User: The target is the nucleoid-associated protein TDE_1548 from Treponema, and the binder is a nanobody.

Target sequence: MKNAKEIQAKIANIKSDLDQEVVEGVSGGGLVKIRLKGSFEVESIFLDPIAVDNRDVPMLQDLVRAAHNDAVAKLKELLQNKLGPLASLAGGLPF

Starting nanobody: QVQLQESGGGLVQAGGSLRLSCTTSGFTSGITAISWFRQAPGEEREFVGAILLSSGFIDYADSVKGRFTISRDNAKNTFYLQMNSLKTEDTAVYYCAARVNIPSISRSPRGYDYWGQGTQVTVSS

Co-folded model of the target and the binder:
């Protein structure tokens, strides 16, 4: 079946294309923004100075975690869209 | 069907400014991102910047960050590339491109479904 070779080529193209994708996770209405590449690598972190308060470090930690998790959710959705039928064949994504 | 038309190109001296426009028409409700690419003679298309329409998230290539600004008009059918502090290496044909259905930006030309015909920007020393 020639589809195995075509499937491998599609996966390689998807991996290459994902390296060029960028998503942005946001928390606190924009107080924290984290940009992730399609490789899940953090490309940049934005912290609004208003969110940086040394008297409430736990709040900043919560905002950073929330922004990161928001970016990850967006990457998972992007990957699902790009893998579509392949994801169904594999029984879903590993993450 | 999405149609894109660039305008605003021309000849400018180094250090100068130009503002490019990208007007979208046709079935525009499916557009999720608008990007700018440029192509110098003998080179591949190079990412300049993009805007995600749902959030206003904007990403720029490092080579233009701080000098170029992407914006959008109130009608949301026209996108601008404000180019300041132009250098001779900015000389290229500038294209705008539209992505449909996928709500993210891509730095690759393969991430975009519709393309304008391009507008020439020439920066002289």
């Amino acid at each position: 079946m020639k589809n195995a070779k075509e499937i491998q080529a599609k996966i390689a193209n998807i991996k290459s294309d994902l390296d060029q994708e960028v998503v942005e996770g946001v928390s606190g209405g924009g107080l924290v923004k984290i940009r992730l590449k399609g490789s899940f690598e953090v490309e940049s972190i934005f912290l609004d100075p208003i969110a940086v308060d040394n008297r409430d470090v736990p709040m900043l930690q919560d905002l950073v975690r929330a922004a990161h998790n928001d970016a990850v959710a967006k990457l998972k959705e992007l990957l699902q869209n790009k893998l579509g039928p392949l994801a169904s064949l594999a029984g879903g994504l590993p993450f | 069907q999405v149609q894109l038309q660039e305008s605003g190109g021309g000849l400018v001296q180094a250090g100068g400014s130009l503002r490019l426009s990208c007007t979208t028409s046709g079935f525009t409700s499916g557009i999720t991102a608008i990007s700018w690419f440029r192509q110098a003679p003998g080179e591949e298309r190079e990412f300049v910047g993009a805007i995600l329409l749902s959030s206003g998230f904007i990403d720029y290539a490092d080579s233009v960050k701080g000098r170029f600004t992407i914006s959008r008009d109130n009608a949301k059918n026209t996108f601008y590339l404000q180019m300041n502090s132009l250098k001779t290496e900015d000389t290229a044909v500038y294209y705008c491109a539209a992505r449909v259905n996928i709500p993210s930006i891509s730095r690759s030309p393969r991430g975009y479904d519709y393309w304008g015909q391009g507008t020439q920007v020439t920066v002289s020393s």

What is the site like?

Reply: It is largely acidic. Target helices supply N13, D17, Q20, K74, E77, L78 and N81, a loop supplies E21, and strands supply V22, V23, E24, R35 and E43. The nanobody's CDR2 lies against target R35, while I105 and R107 in its CDR3 pair backbones with target V22 and Q20.

All structures and binding changes here are computed from modelled interfaces, not measured. Numbering is sequential along each chain and follows no antibody scheme.

User: What does S108D do in the binder's CDR3?

Reply: S108 rests against target Q20. The variant ranks far lower than the start and yields no reliable pose. The added negative charge may be repelled by target D17.

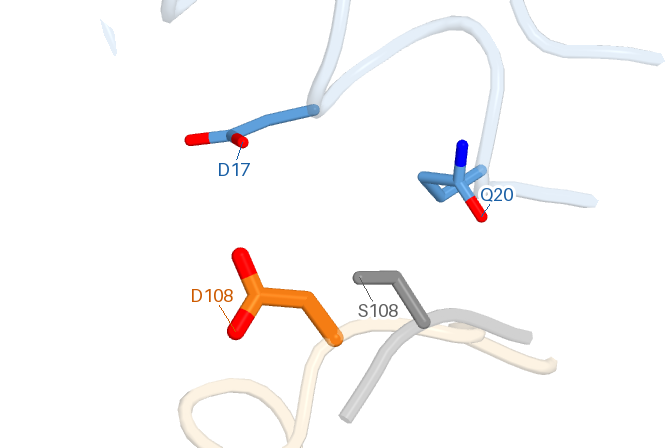
S108D near target D17 and Q20, with the old side chain gray, the new one orange and target residues blue. The close-ups each come from a single predicted structure, whose polar contacts are dashed; the text counts only contacts that most of the models share.

User: What about A33S/R99G/R110G?

Reply: A33 in CDR1 has no stable contact, while R99 and R110 in CDR3 form salt bridges with target E21 and D17. The combination is predicted to impair binding. None of the new residues holds the target, and the pose shifts, gaining contacts with target K74 and E77 but losing binder I58's hydrogen bond to target R35. The missing salt bridges may be responsible, though no edit is isolated.

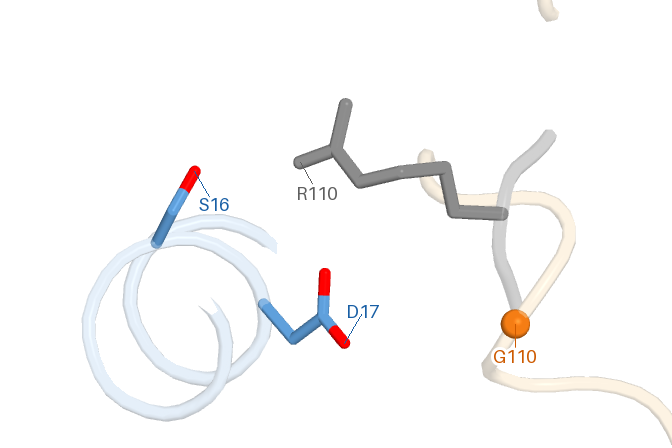
R110G with target S16 and D17.

User: And F57Q/I105L/R110Y?

Reply: F57 in CDR2 lies across target V22, V23, E24 and R35, I105 sits against target V22, and R110 pairs with target D17. This set is computed to be strongly unfavorable. It alters several anchoring points, and with no dependable pose, the cause is unresolved.

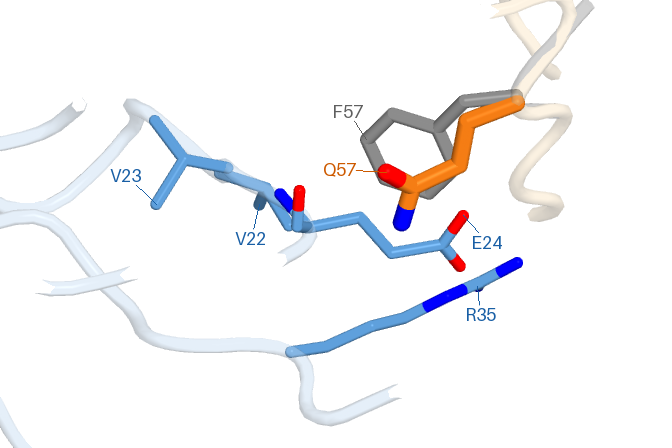
F57Q laid onto the earlier design's pose, with target V22, V23, E24 and R35.

User: How does F57M fare alone?

Reply: It replaces the ring covering that same strand surface. The variant ranks higher and becomes the parent sequence, the base for further edits. M57 touches target E24 and R35, while binder I105 loses its packing against target V22. A flexible side chain may fit more comfortably, but the contacts alone don't explain the gain.

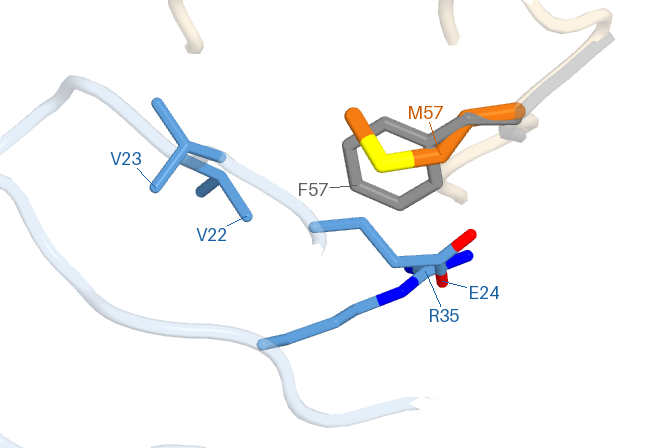
F57M with target V22, V23, E24 and R35.

User: What happens with R99W?

Reply: R99 pairs with target E21 but also sits near the positive target K82. The edit is predicted to impair binding severely. W99 leans on target E21, and CDR3 gains contacts with target E77 and L78, but binder S104 loses its hydrogen bond to E21. In this background, the new packing probably cannot repay stripping that carboxylate of its polar partners.

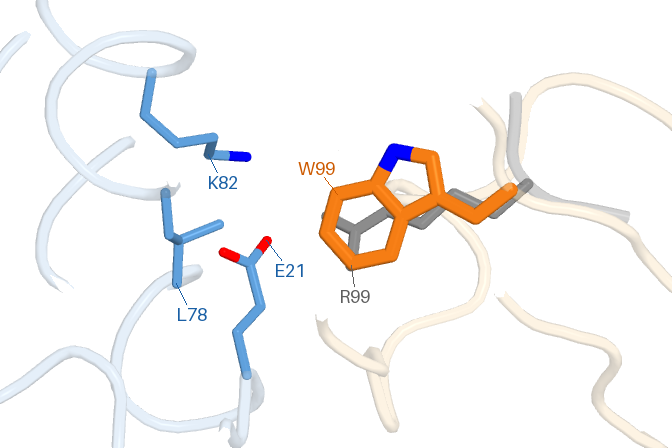
R99W with target E21, L78 and K82.

User: And I102G, also in CDR3?

Reply: I102 only grazes target L78. Glycine is computed to be favorable, so the parent sequence now carries F57M/I102G. G102 just brushes target N81, but its neighbor P103 settles against target K74, E77 and L78. Removing the branched side chain plausibly lets the loop bring its proline onto the helix.

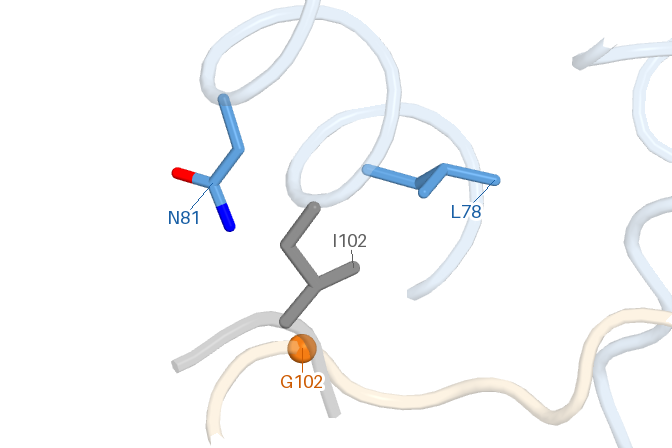
I102G with target L78 and N81.

User: What does R110Y do by itself?

Reply: R110 lies against target D17 and forms a salt bridge with it. This variant ranks lower than the parent sequence. Y110 finds no lasting contact, suggesting that positive charge is what holds this position to the target.

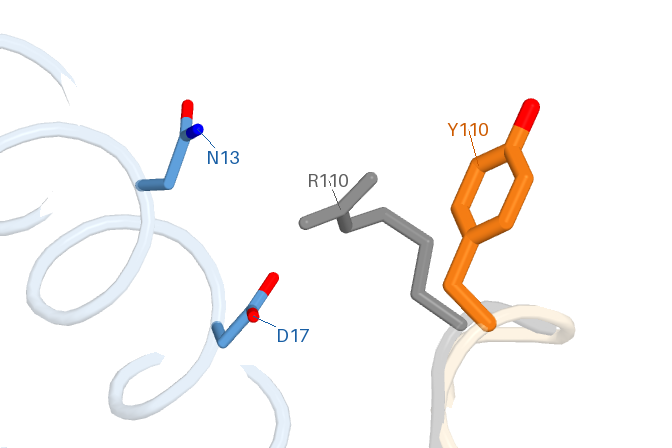
R110Y with target N13 and D17.

User: How about M57R/G102I/S104A?

Reply: In the parent sequence, M57 touches target V22, E24 and R35, G102 skims target N81, and S104 hydrogen-bonds to target E21. Together the edits rank far lower. R57 bonds to the backbone of target V22 but puts positive charge beside target R35. I102 meets target L78 and N81, A104 makes only faint contacts, and binder P103 leaves target K74 and E77. Repulsion and the displaced proline could both contribute.

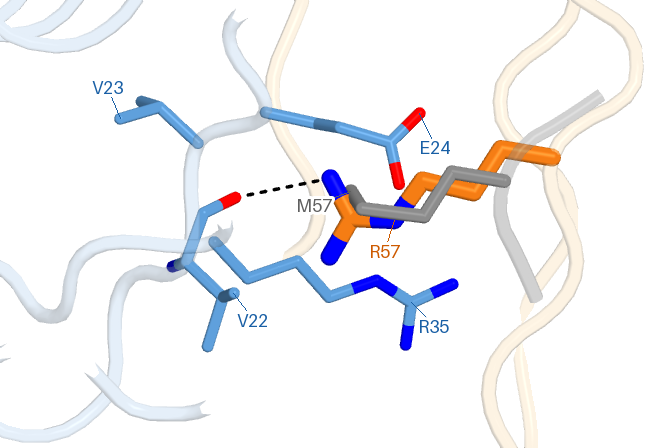
M57R with target V22, V23, E24 and R35.

User: What about S104V?

Reply: This removes the CDR3 hydroxyl that bonds to target E21. It is computed to be unfavorable. V104 contacts target E21, V23 and L78, but binder P103 loses its helix packing. The branched side chain may wedge the loop away.

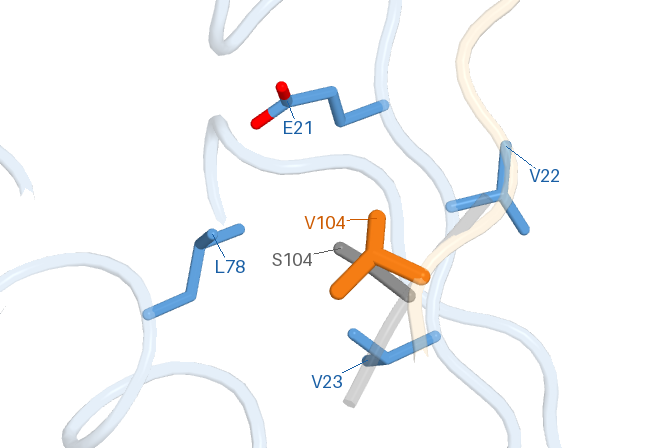
S104V with target E21, V22, V23 and L78.

User: And S106Q?

Reply: S106 in CDR3 scarcely reaches target Q20 and E21. Glutamine is predicted to impair binding. It lies against both and hydrogen-bonds to target E21 and the D17 backbone. However, binder P103 loses packing with target K74 and E77, as does binder I105 with target V22. The local gains seem to cost the loop its fit.

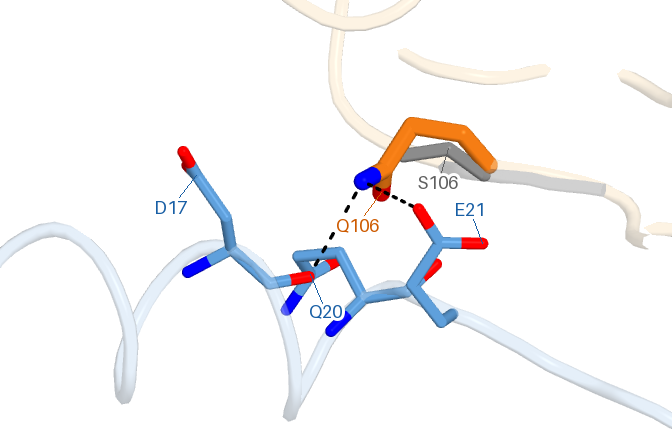
S106Q with target D17, Q20 and E21.

User: What comes of I58R/S104T/S106R?

Reply: I58 in CDR2 bonds through its backbone to target R35, S104 bonds to target E21, and S106 lightly touches target Q20 and E21. The variant ranks far lower. R58 and T104 keep those bonds, and R106 adds salt bridges to target D17 and E21, though near the like-charged K82. Binder P103, I105 and R110 each lose some packing, so crowding is plausible, but no single edit can be blamed.

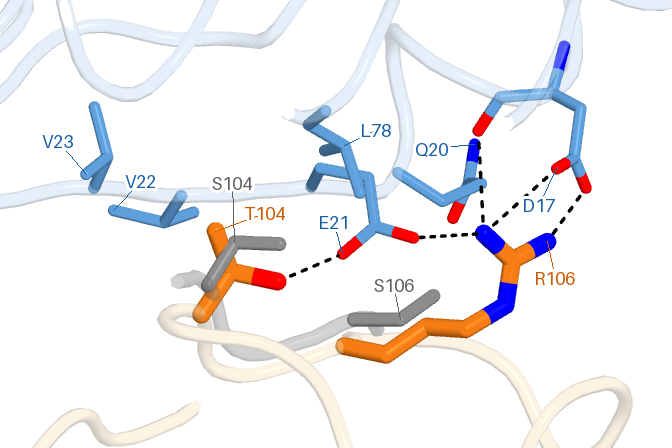
S104T/S106R with target D17, Q20, E21, V22, V23 and L78.

User: What does M57R do alone?

Reply: M57 rests on target V22, E24 and R35. Arginine is computed to be highly unfavorable, and no trustworthy pose emerges. Repulsion from target R35 is the likely reason, as the earlier variant containing R57 suggests.

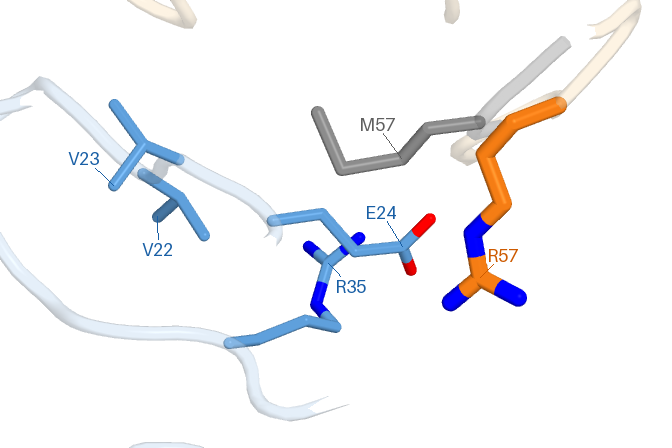
M57R with target V22, V23, E24 and R35.

User: And R99Y?

Reply: R99 still forms its salt bridge with target E21. Tyrosine ranks lower. It only grazes target N81, and although binder S106 picks up a hydrogen bond to target E21, the ring apparently offers too little in exchange for the charge pair.

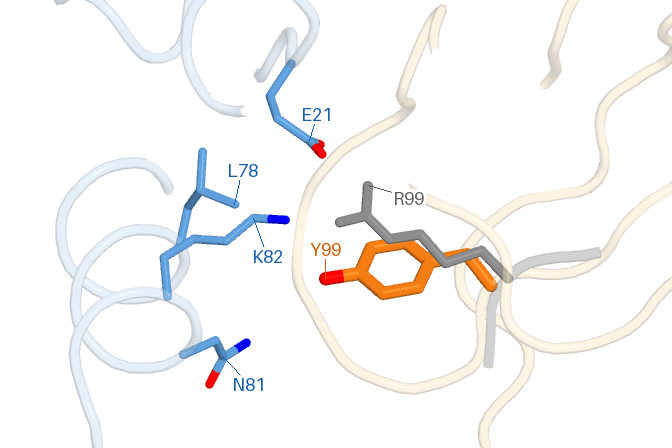
R99Y with target E21, L78, N81 and K82.

User: How about I58E/R99W/S104A?

Reply: I58's backbone bonds to target R35, while R99 and S104 both engage target E21. The combination is predicted to improve binding and joins F57M/I102G in the parent sequence. E58 keeps the backbone bond, W99 lies against target E21 and L78, and A104 also meets L78.

Tryptophan may need the room or flexibility that binder A104 and G102 provide, both absent from the earlier R99W variant. E58's charge could also suit target R35. These contributions cannot be separated.

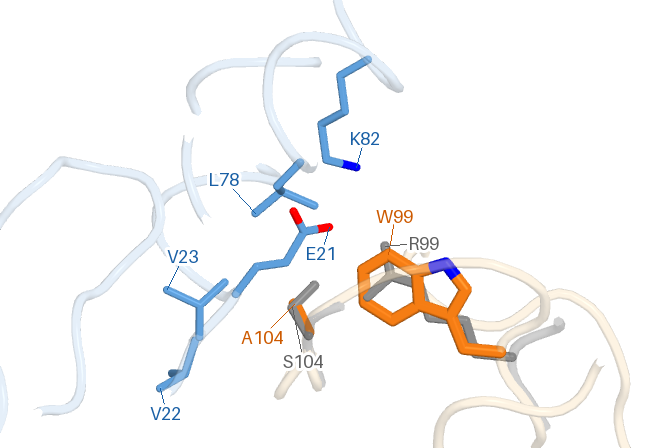
R99W/S104A with target E21, V22, V23, L78 and K82.

User: What does N101G do?

Reply: N101 in CDR3 makes glancing contact with target N81. The variant ranks about level, so the parent sequence stays. G101 touches just as lightly, and binder M57 gains a contact with target V23. The asparagine side chain appears to contribute little.

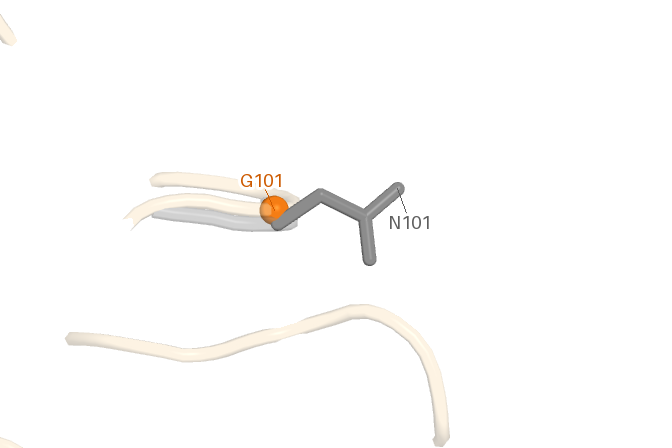
N101G, with no target residue close enough to draw.

User: And G30D?

Reply: G30 in CDR1 has no consistent target contact. Predicted binding is essentially unchanged, and the edit is not kept. D30 has none either, which probably explains why its charge is tolerated.

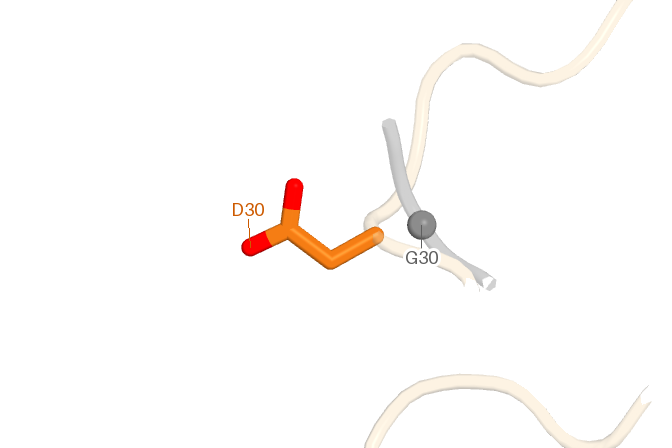
G30D, with no target residue near enough to show.

User: What about E58T/N101G/A104V?

Reply: E58 bonds through its backbone to target R35, N101 brushes target N81, and A104 sits on target L78. This set is predicted to impair binding sharply. T58 keeps the bond, G101 has no stable contact, and V104 presses on target E21, V23 and L78. Binder W99 loses its packing, and P103 leaves target E77. Valine may displace the tryptophan, echoing S104V, although losing E58's charge could matter too.

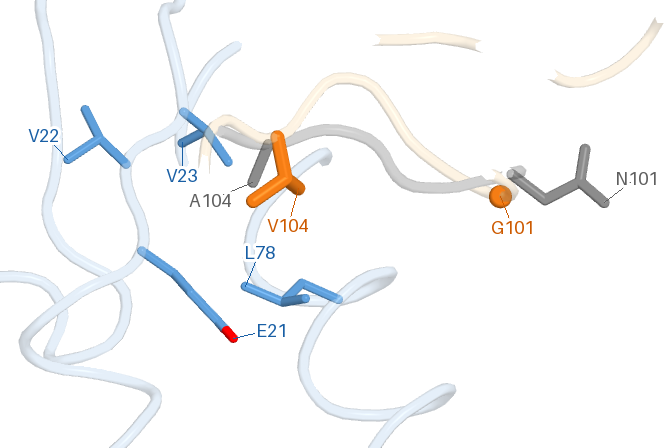
A104V/N101G with target E21, V22, V23 and L78.

User: Which design ranks highest overall?

Reply: The one carrying F57M/I58E/R99W/I102G/S104A. It ranks far higher than the start, and its interface is predicted with confidence.

Final sequence: QVQLQESGGGLVQAGGSLRLSCTTSGFTSGITAISWFRQAPGEEREFVGAILLSSGMEDYADSVKGRFTISRDNAKNTFYLQMNSLKTEDTAVYYCAAWVNGPAISRSPRGYDYWGQGTQVTVSS

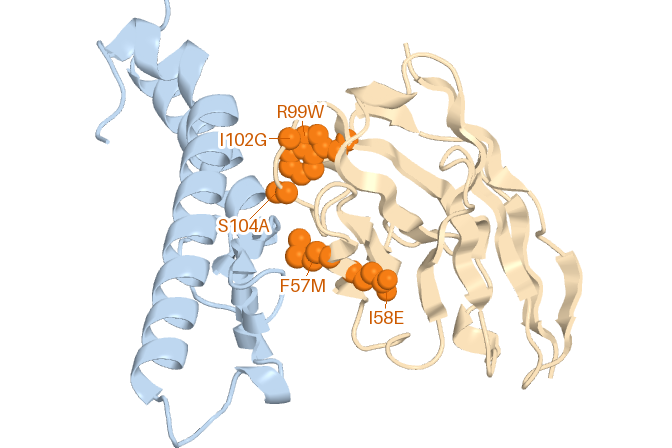
The whole final complex, with the target pale blue, the binder pale orange and side chains that differ from the start as orange spheres.

User: So what does this target want from a binder?

Reply: In CDR2, the predictions favor a flexible, uncharged methionine at 57 against target V22, E24 and R35. Beside it, binder E58's backbone and D59's carboxylate hold target R35.

In CDR3, they favor keeping the backbone pairing of I105 and R107 with target V22 and Q20, the salt bridges from R107 and R110 to target E43 and D17, and small, neutral serines at 106 and 108. Glycine at 102 appears to seat P103 on target K74, E77 and L78. Tryptophan at 99 is favored only in the company of binder E58, G102 and A104.

They argue against positive charge at binder position 57, negative charge at 108, losing arginine at 110, branched side chains at 104 and long ones at 106. Larger residues at 104 and 106 gain contacts of their own in the models, but repeatedly cost their neighbors packing.